Redesigning a minibinder for a Sporosarcina competence protein

The target is a competence protein from Sporosarcina, or possibly one domain of it: MLHTNNFVLDYDTISFLPRYDESGCLRAIVRDVNGSFDVDLAPTLLMDYNLRYYGSSLRGATDGANMILGNGHMPPVIVNEKLGIYWIPSKSPYNGDCMWFALHHIKDYFDIGGNRTKIIFSDGSTQIIDISRSAFDLRVQKAYKLKGKIEYRTIGTPMRV

The starting design is a 76-residue minibinder: MNSEIAREFMKRTLEKLAEERPETYKLFNEAAKEDIEEGDSRGFRITYETAMKLNREDFERAMEVLDRVMDELEKQ

Modelled complex:
């Protein structure tokens, strides 16, 4: 199994999922359109690494998203608006079983009972989360709102004149 | 289970735009008809993507409508 300490997400990256290594340490599984592999960072640490790689940080991206969207907990984050990459946490980023998902890879999701939702991704893969369908709807809505507002400020508005 | 929030979001947005901003309504309604992708988040994607194509005044007014619709849905 291929392991790496660092990974830089791109448009083909679907999700970061929690896994525990043989020593019980929290690490990540990265899902990509081309397959999955293990990373030796926890999912939220891996997300913070990627936000810093693209010029921000988890704290900065969270503060920025909250300014754009208004008050809220667990907002979506702008990873790279030029590339169209926005990611959603499944719960508090500091929770050990937090998952992270790329907005543009979420194709469908539906209630499976028990306050749980099944997500279908762009490659046909799925993930079950312990979040009600209605709660997940709100997170998806906030992600599209964030995308709309930031892209309107940066891409849709003529800046050169 | 249903995709009711996203579909209701689009439905109510179209209803309010038809009443308050009919020229903007036409753009949103046409985008909804032309979209061939399926999925439960379709209503959110189409409405925000369409809003991004508006001039600034119409964008700000549309975003106010979207916010009002979402506030209504969250209270249910």
């Amino acid at each position: 199994m291929l392991h790496t300490n660092n990974f830089v997400l791109d448009y083909d990256t679907i999700s970061f999922l929690p896994r525990y290594d043989e020593s019980g340490c929290l690490r990540a599984i990265v899902r990509d359109v081309n397959g999955s592999f293990d990373v030796d960072l926890a999912p939220t640490l891996l997300m913070d690494y990627n936000l810093r790689y693209y010029g921000s940080s988890l704290r900065g991206a969270t503060d920025g998203a909250n300014m754009i969207l208004g008050n809220g907990h667990m907002p979506p984050v702008i990873v790279n608006e030029k590339l169209g990459i926005y990611w959603i946490p499944s719960k508090s980023p500091y929770n050990g079983d937090c998952m992270w998902f790329a907005l543009h890879h979420i194709k469908d999701y539906f209630d499976i009972g028990g306050n749980r939702t099944k997500i279908i991704f762009s490659d046909g893969s799925t993930q079950i989360i312990d979040i009600s369908r209605s709660a997940f709807d709100l997170r998806v809505q906030k992600a599209y709102k964030l995308k709309g507002k930031i892209e309107y400020r940066t891409i849709g508005t003529p800046m050169r004149v | 289970m249903n995709s009711e929030i996203a579909r209701e979001f689009m439905k109510r947005t179209l209803e309010k735009l038809a009443e308050e901003r009919p020229e903007t309504y036409k753009l949103f309604n046409e985008a909804a008809k032309e979209d061939i992708e399926e999925g439960d988040s379709r209503g959110f994607r189409i409405t925000y993507e369409t809003a991004m194509k508006l001039n600034r005044e119409d964008f700000e007014r549309a975003m106010e409508v979207l916010d009002r619709v979402m506030d209504e849905l969250e209270k249910q």

The site combines a helical surface, running from R133 to Y152, with the strand residues K107 to F110. The binder lays its third and fourth helices against the helical surface, while its N-terminus sits near R133 and a loop approaches the strand. Every residue numbered above 100 here is the target's, and the rest are the binder's. All structures and binding outcomes are computed, and none has been tested by experiment. Each design is made from the baseline, the best design up to that point, and compared with it.

With I5L/R56K, predicted affinity is essentially unchanged. In the first helix, L5 rests on D137 and L138, where I5 touched S134 and D137. In the fourth, K56 keeps the backbone hydrogen bond to Y152 but loses arginine's packing there and its hydrogen bond to T157. Gains and losses may cancel, and the starting design remains the baseline.

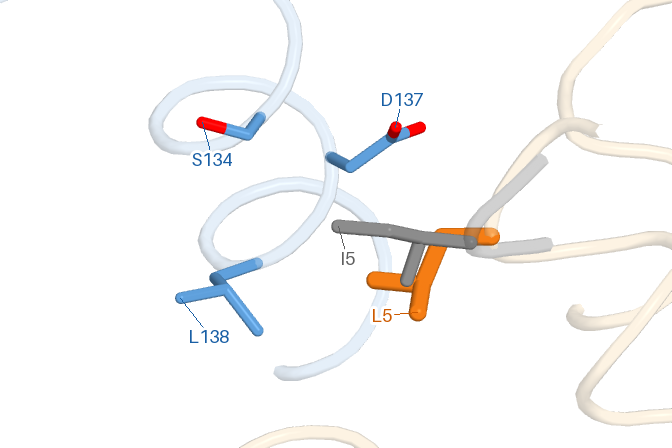
I5L beside target residues S134, D137 and L138, with the old side chain gray, the new one orange and the target's residues blue. Each close-up shows one of several predicted models, with close polar atoms joined by dashes; only those that persist from model to model count as bonds in the text.

G39D/F44V/N55Y is a far poorer predicted binder, and no reliable complex is modelled. In the baseline, F44 reaches from the third helix across D137, V140, Q141 and Y144, a span valine is probably too short to cover. G39D also puts a negative charge near D108, and N55Y alters a loop that bonds to Y152, so the cause is uncertain.

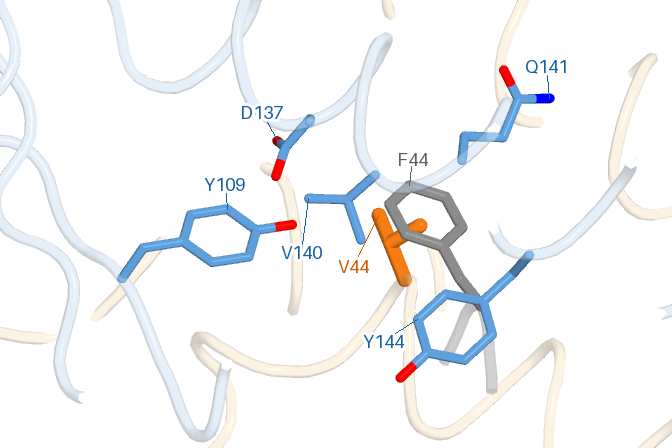
F44V with target residues D137, V140, Q141 and Y144.

D40N/S41A increases predicted affinity. The loop residue D40 formed a salt bridge with R133 but also sat close to the like-charged D108. Neutral N40 gives up that bridge, keeps its backbone bond to D108, and adds hydrogen bonds to D108 and the backbone of Y109. Replacing repulsion with hydrogen bonding is a plausible explanation, though A41, which only grazes Y109 where serine rested on it, may contribute. This becomes the baseline.

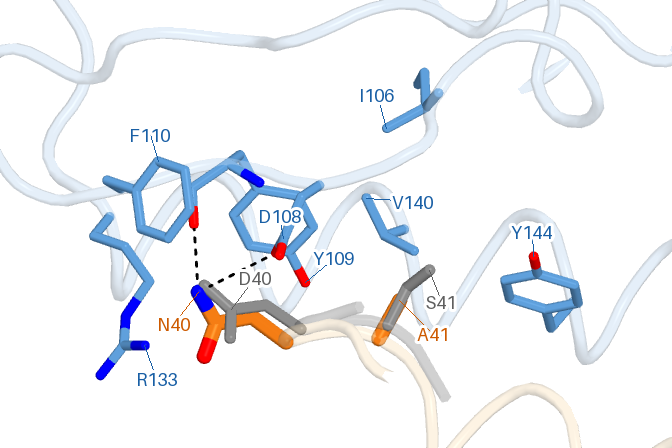
D40N/S41A among target residues D108, Y109, R133 and Y144.

K53R/L54F/M63Y underperforms badly in silico, yielding no dependable pose. K53 hardly contacted the target, but the backbone of L54 bonded to Y152 and M63 lay against K149. Aromatic rings at those two positions may be hard to accommodate.

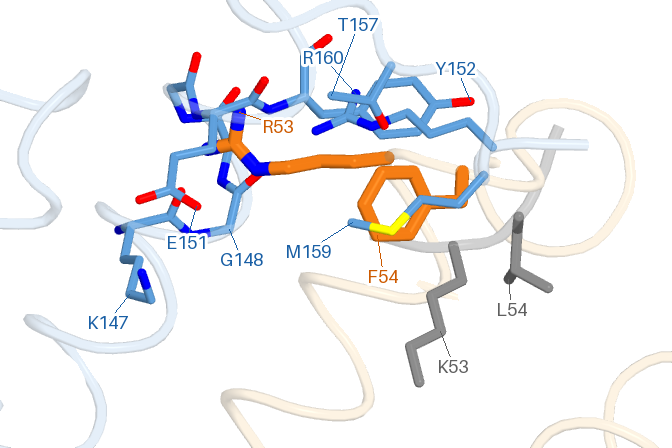
K53R/L54F overlaid on the baseline pose, near target residues E151, Y152 and R160.

For E4D/I5L/R56P, predicted affinity is higher. Near the N-terminus, E4 only brushed R133, whereas the shorter D4 forms a salt bridge with it. L5 again settles on D137 and L138, and P56 gives up the bond to Y152. Since I5L was part of an earlier neutral design, the new bridge or the proline, which may stiffen the start of the fourth helix, is the likelier source of the gain. All three substitutions carry forward.

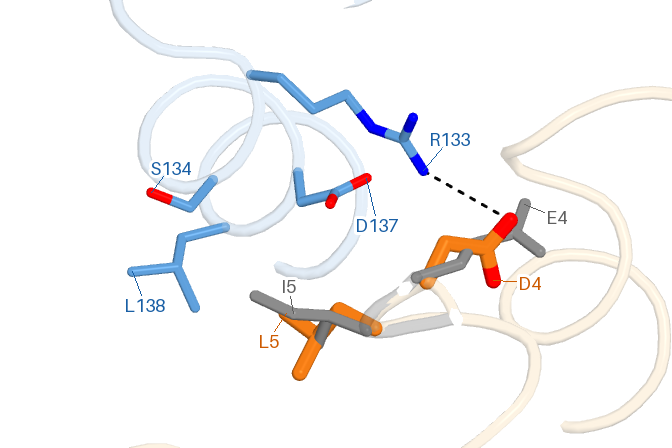
E4D/I5L next to target residues R133, D137 and L138.

Predicted affinity decreases sharply with N40Y/D67A. Y40 lies against Y109, F110 and R133, but loses asparagine's extra hydrogen bonds to the strand. In the fourth helix, A67 cannot replace the salt bridge from D67 to K145, and the D4 bridge to R133 disappears too. A new pairing of E37 with K107 apparently does not cover these polar losses.

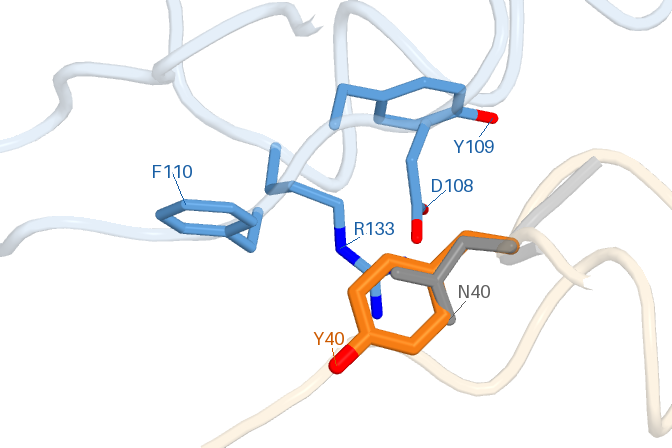
N40Y with target residues D108, Y109, F110 and R133.

E38P/G39F/E57Q is a much poorer predicted binder. E38 and G39 only skimmed the strand, and position 57 has no lasting target contact before or after. F39 now makes a backbone hydrogen bond to R133, while D4 loses its salt bridge and L5 leaves D137 and L138. Proline and the loss of a flexible glycine may reshape the loop and displace the N-terminus.

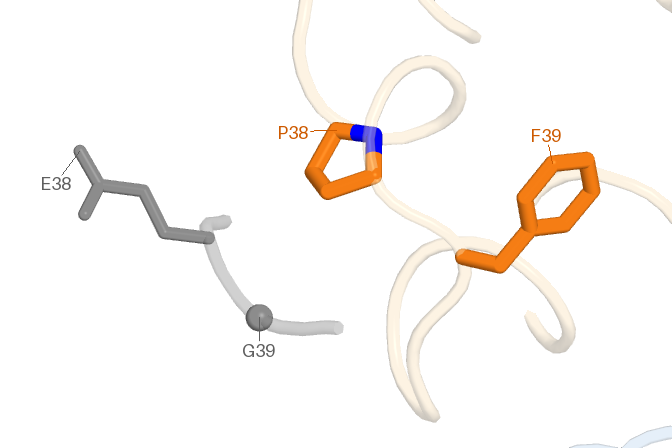
E38P/G39F with the old binder overlaid on the new pose and no target residue close enough to draw.

L5Y/F44M/M63L lowers predicted affinity by a wide margin. M44 and L63 touch the same target residues as their predecessors, and Y5 extends to hydrogen bond with Q141. However, Y48 loses its own bond to Q141, and the D4 bridge to R133 breaks. The tyrosine may be competing with an existing partner, or methionine may fill the space less well than a flat ring.

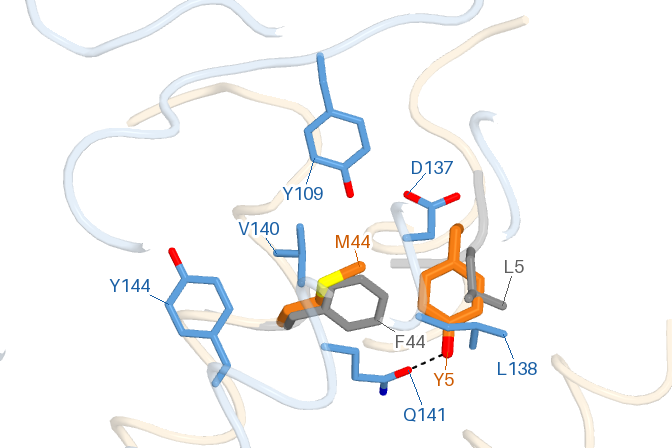
L5Y/F44M against target residues D137, L138, Q141 and Y144.

With F44M/Y48P, predicted affinity is far lower, and no credible pose emerges. Y48 bonded to Q141 and rested on Y144 and K145. Proline can do neither from this position and probably distorts the third helix. Because M44 kept its contacts in the previous design, Y48P is the stronger suspect for the lost pose.

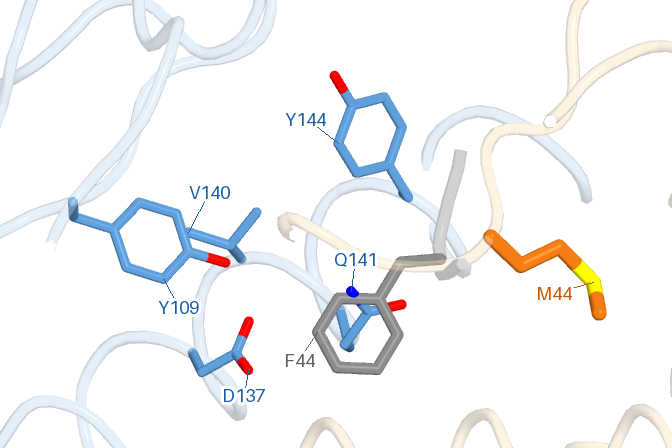
F44M with target residues D137, V140, Q141 and Y144.

F44M/R45Y/M63L also underperforms heavily in silico, with no trustworthy placement on the target. F44M and M63L still allowed a pose when combined with L5Y, so the tyrosine replacing R45 may be crowding Y144, which the arginine lay against. Every design containing F44M has fared poorly, though none tests it alone.

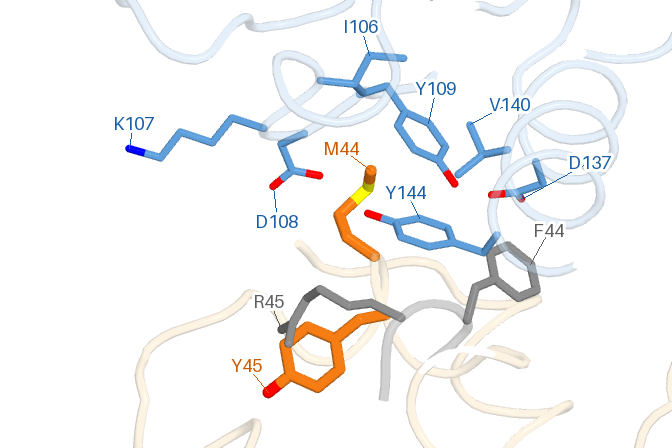
F44M/R45Y overlaid on the baseline pose, near target residues Y109, V140 and Y144.

A6P/R21M/R45I is a better predicted binder. In the first helix, P6 gains a contact with D137 that alanine lacked. I45 still lies against Y144, now offering the ring a compact hydrophobic side chain in place of a long charged one. Position 21 stays away from the target. The added contact and the change beside Y144 could each help, and all three substitutions join the baseline.

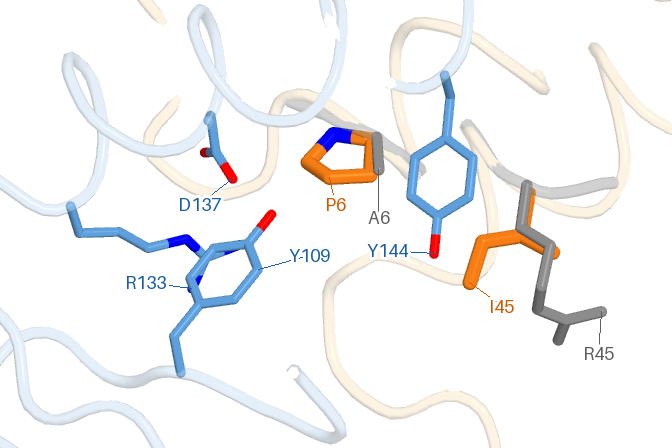
A6P/R45I near target residues Y109, D137 and Y144.

Predicted affinity decreases with D4E/A41I/I45K. E4 barely reaches R133, so the salt bridge is lost. I41 presses on I106, Y109, V140 and Y144, far more than alanine did, and K45 stays on Y144, while L5 slips off L138. More contact at position 41 does not secure a better prediction.

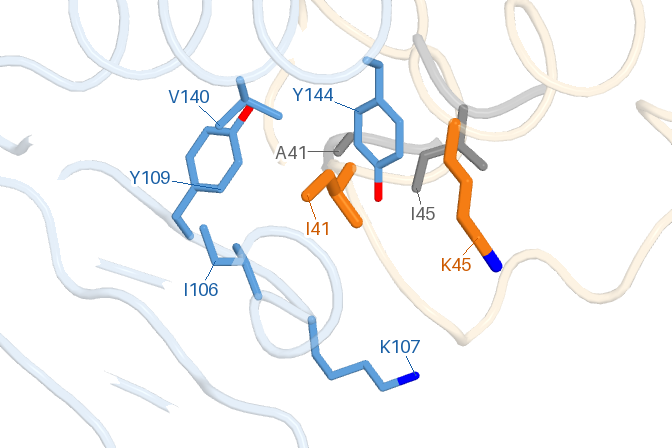
A41I/I45K among target residues I106, Y109, V140 and Y144.

L27F/A41V/K53R is a far weaker predicted binder and has no convincing pose. Neither L27, in the second helix, nor K53 was steadily touching the target, and A41 did so only lightly. The contacts do not explain the result, although extra bulk could disturb the binder's fold or its fit near Y109.

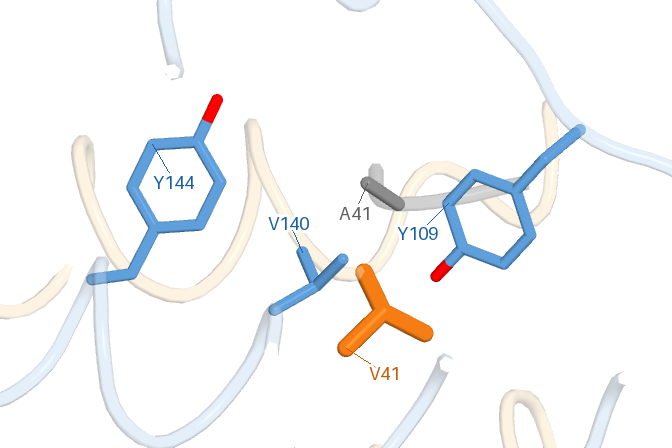
A41V overlaid on the baseline pose, beside target residues Y109, V140 and Y144.

For L27I/L54E/E74A, predicted affinity falls steeply and the complex cannot be modelled with confidence. L27 was away from the interface, L54 bonded to Y152 through its backbone, and E74 leaned on L138 from the fourth helix. A charge at 54 might unsettle that loop, and alanine at 74 probably falls short of L138.

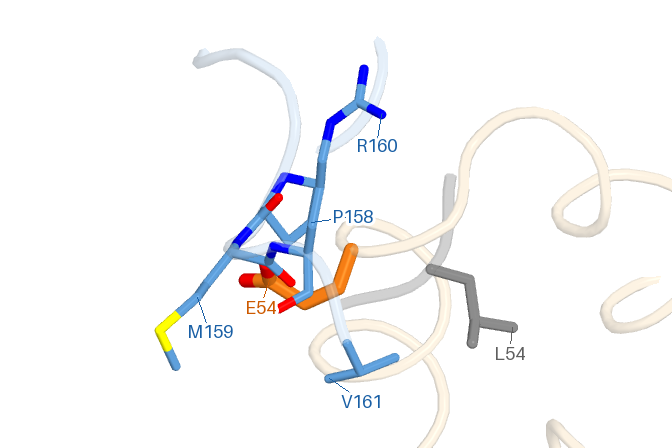
L54E overlaid on the baseline pose, near target residues P158, M159, R160 and V161.

A41I/I45K underperforms in silico. I41 again gains contact with I106, Y109 and V140, K45 remains on Y144, and L5 again loses L138. With D4 retained this time, the pair is enough to lower predicted affinity without D4E. Isoleucine may wedge the binder away from its best fit, or lysine may suit Y144 less well.

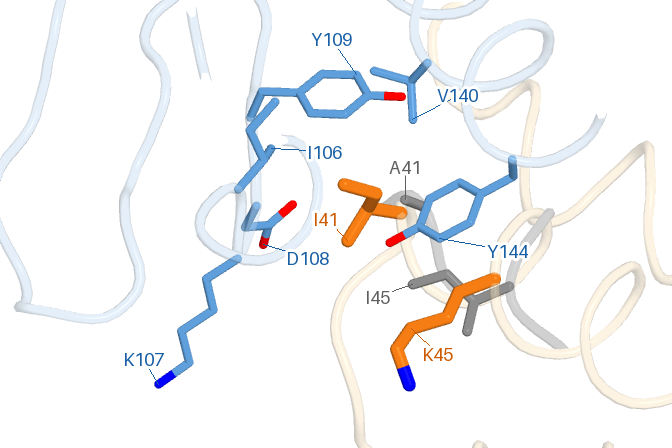
A41I/I45K with target residues I106, Y109, V140 and Y144.

Predicted affinity is much lower for A51K/K53L, which finds no reliable pose. Both positions lie toward the end of the third helix, where A51 just grazed Y152 and K53 had no steady partner. A long, charged lysine may not fit the space alanine occupied, but the contacts offer little evidence.

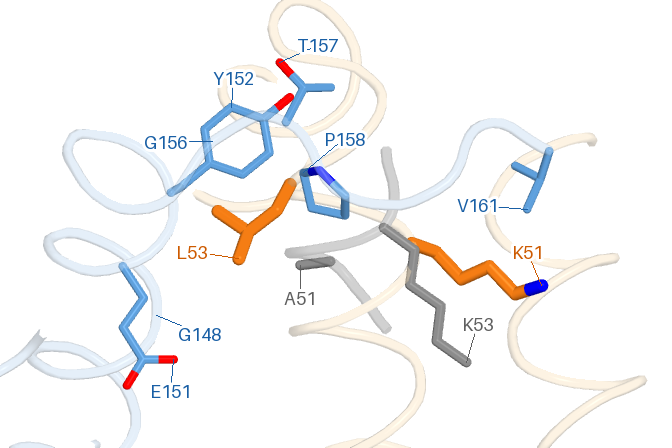
A51K/K53L overlaid on the baseline pose, near target residues G148, E151 and Y152.

Y48F/N55V/E74R is a considerably poorer predicted binder, again without a dependable complex. Phenylalanine keeps the ring of Y48 but lacks the hydroxyl for bonding to Q141. Valine may not suit the loop shape that lets N55 bond to Y152, and R74 reverses the charge beside L138. Any of these could be responsible.

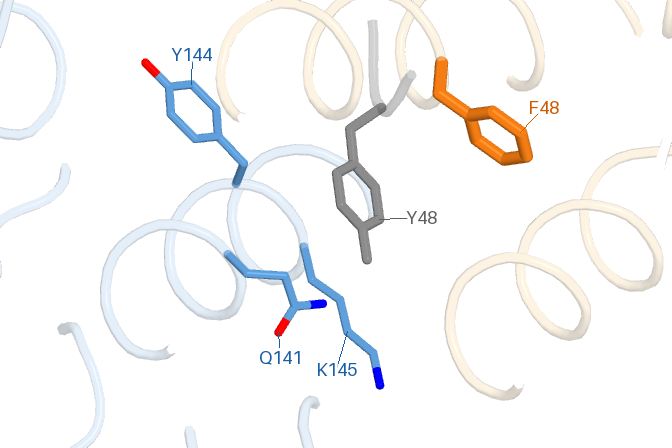
Y48F overlaid on the baseline pose, with target residues Q141, Y144 and K145.

F44N/M52W/D67W sharply reduces predicted affinity and leaves no credible pose. Small, polar asparagine replaces the ring over V140 and Y144. One bulky tryptophan replaces M52, which lay close against G148 and E151, and another removes the charge that paired with K145. Lost packing, crowding and lost charge pairing may all contribute.

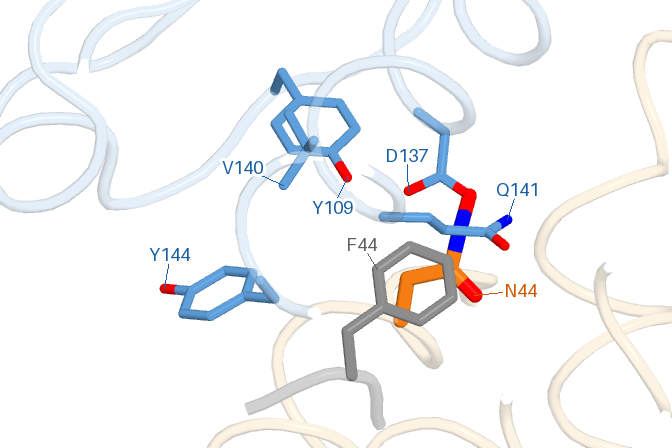
F44N with target residues D137, V140, Q141 and Y144.

The best design overall carries E4D/I5L/A6P/R21M/D40N/S41A/R45I/R56P. It is a far better predicted binder than the start, with a confidently modelled interface: MNSDLPREFMKRTLEKLAEEMPETYKLFNEAAKEDIEEGNARGFIITYETAMKLNPEDFERAMEVLDRVMDELEKQ

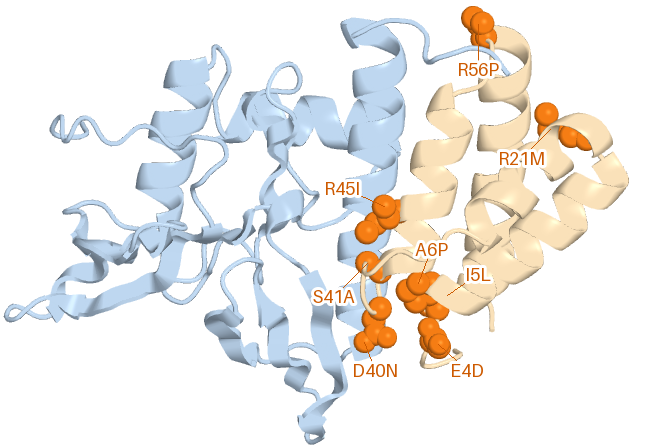
The final complex, with the target pale blue, the binder pale orange and side chains that differ from the start shown as orange spheres.

For this target, the predictions favor an aromatic center on the binder's third helix: F44 across D137, V140, Q141 and Y144, and Y48 bonding to Q141 while resting on Y144 and K145. Beside them, they favor a small residue at 41 and a compact hydrophobic one at 45. Around that center, the preferred polar partners are a neutral amide at 40 for D108 and Y109, and aspartates at 4 and 67 for R133 and K145. L5 and P6 cover the D137 end of the site, M52, M63 and M70 line the helical surface, and F59 and the backbone of residues 54 and 55 hold Y152.

The predictions disfavor designs that replace F44 or Y48, enlarge positions 41 or 51, put proline within the third helix, or alter residues 38, 39, 54 or 55 in the loops. Because the substitutions always came in groups, these preferences are inferences from combinations and are less certain for any single position.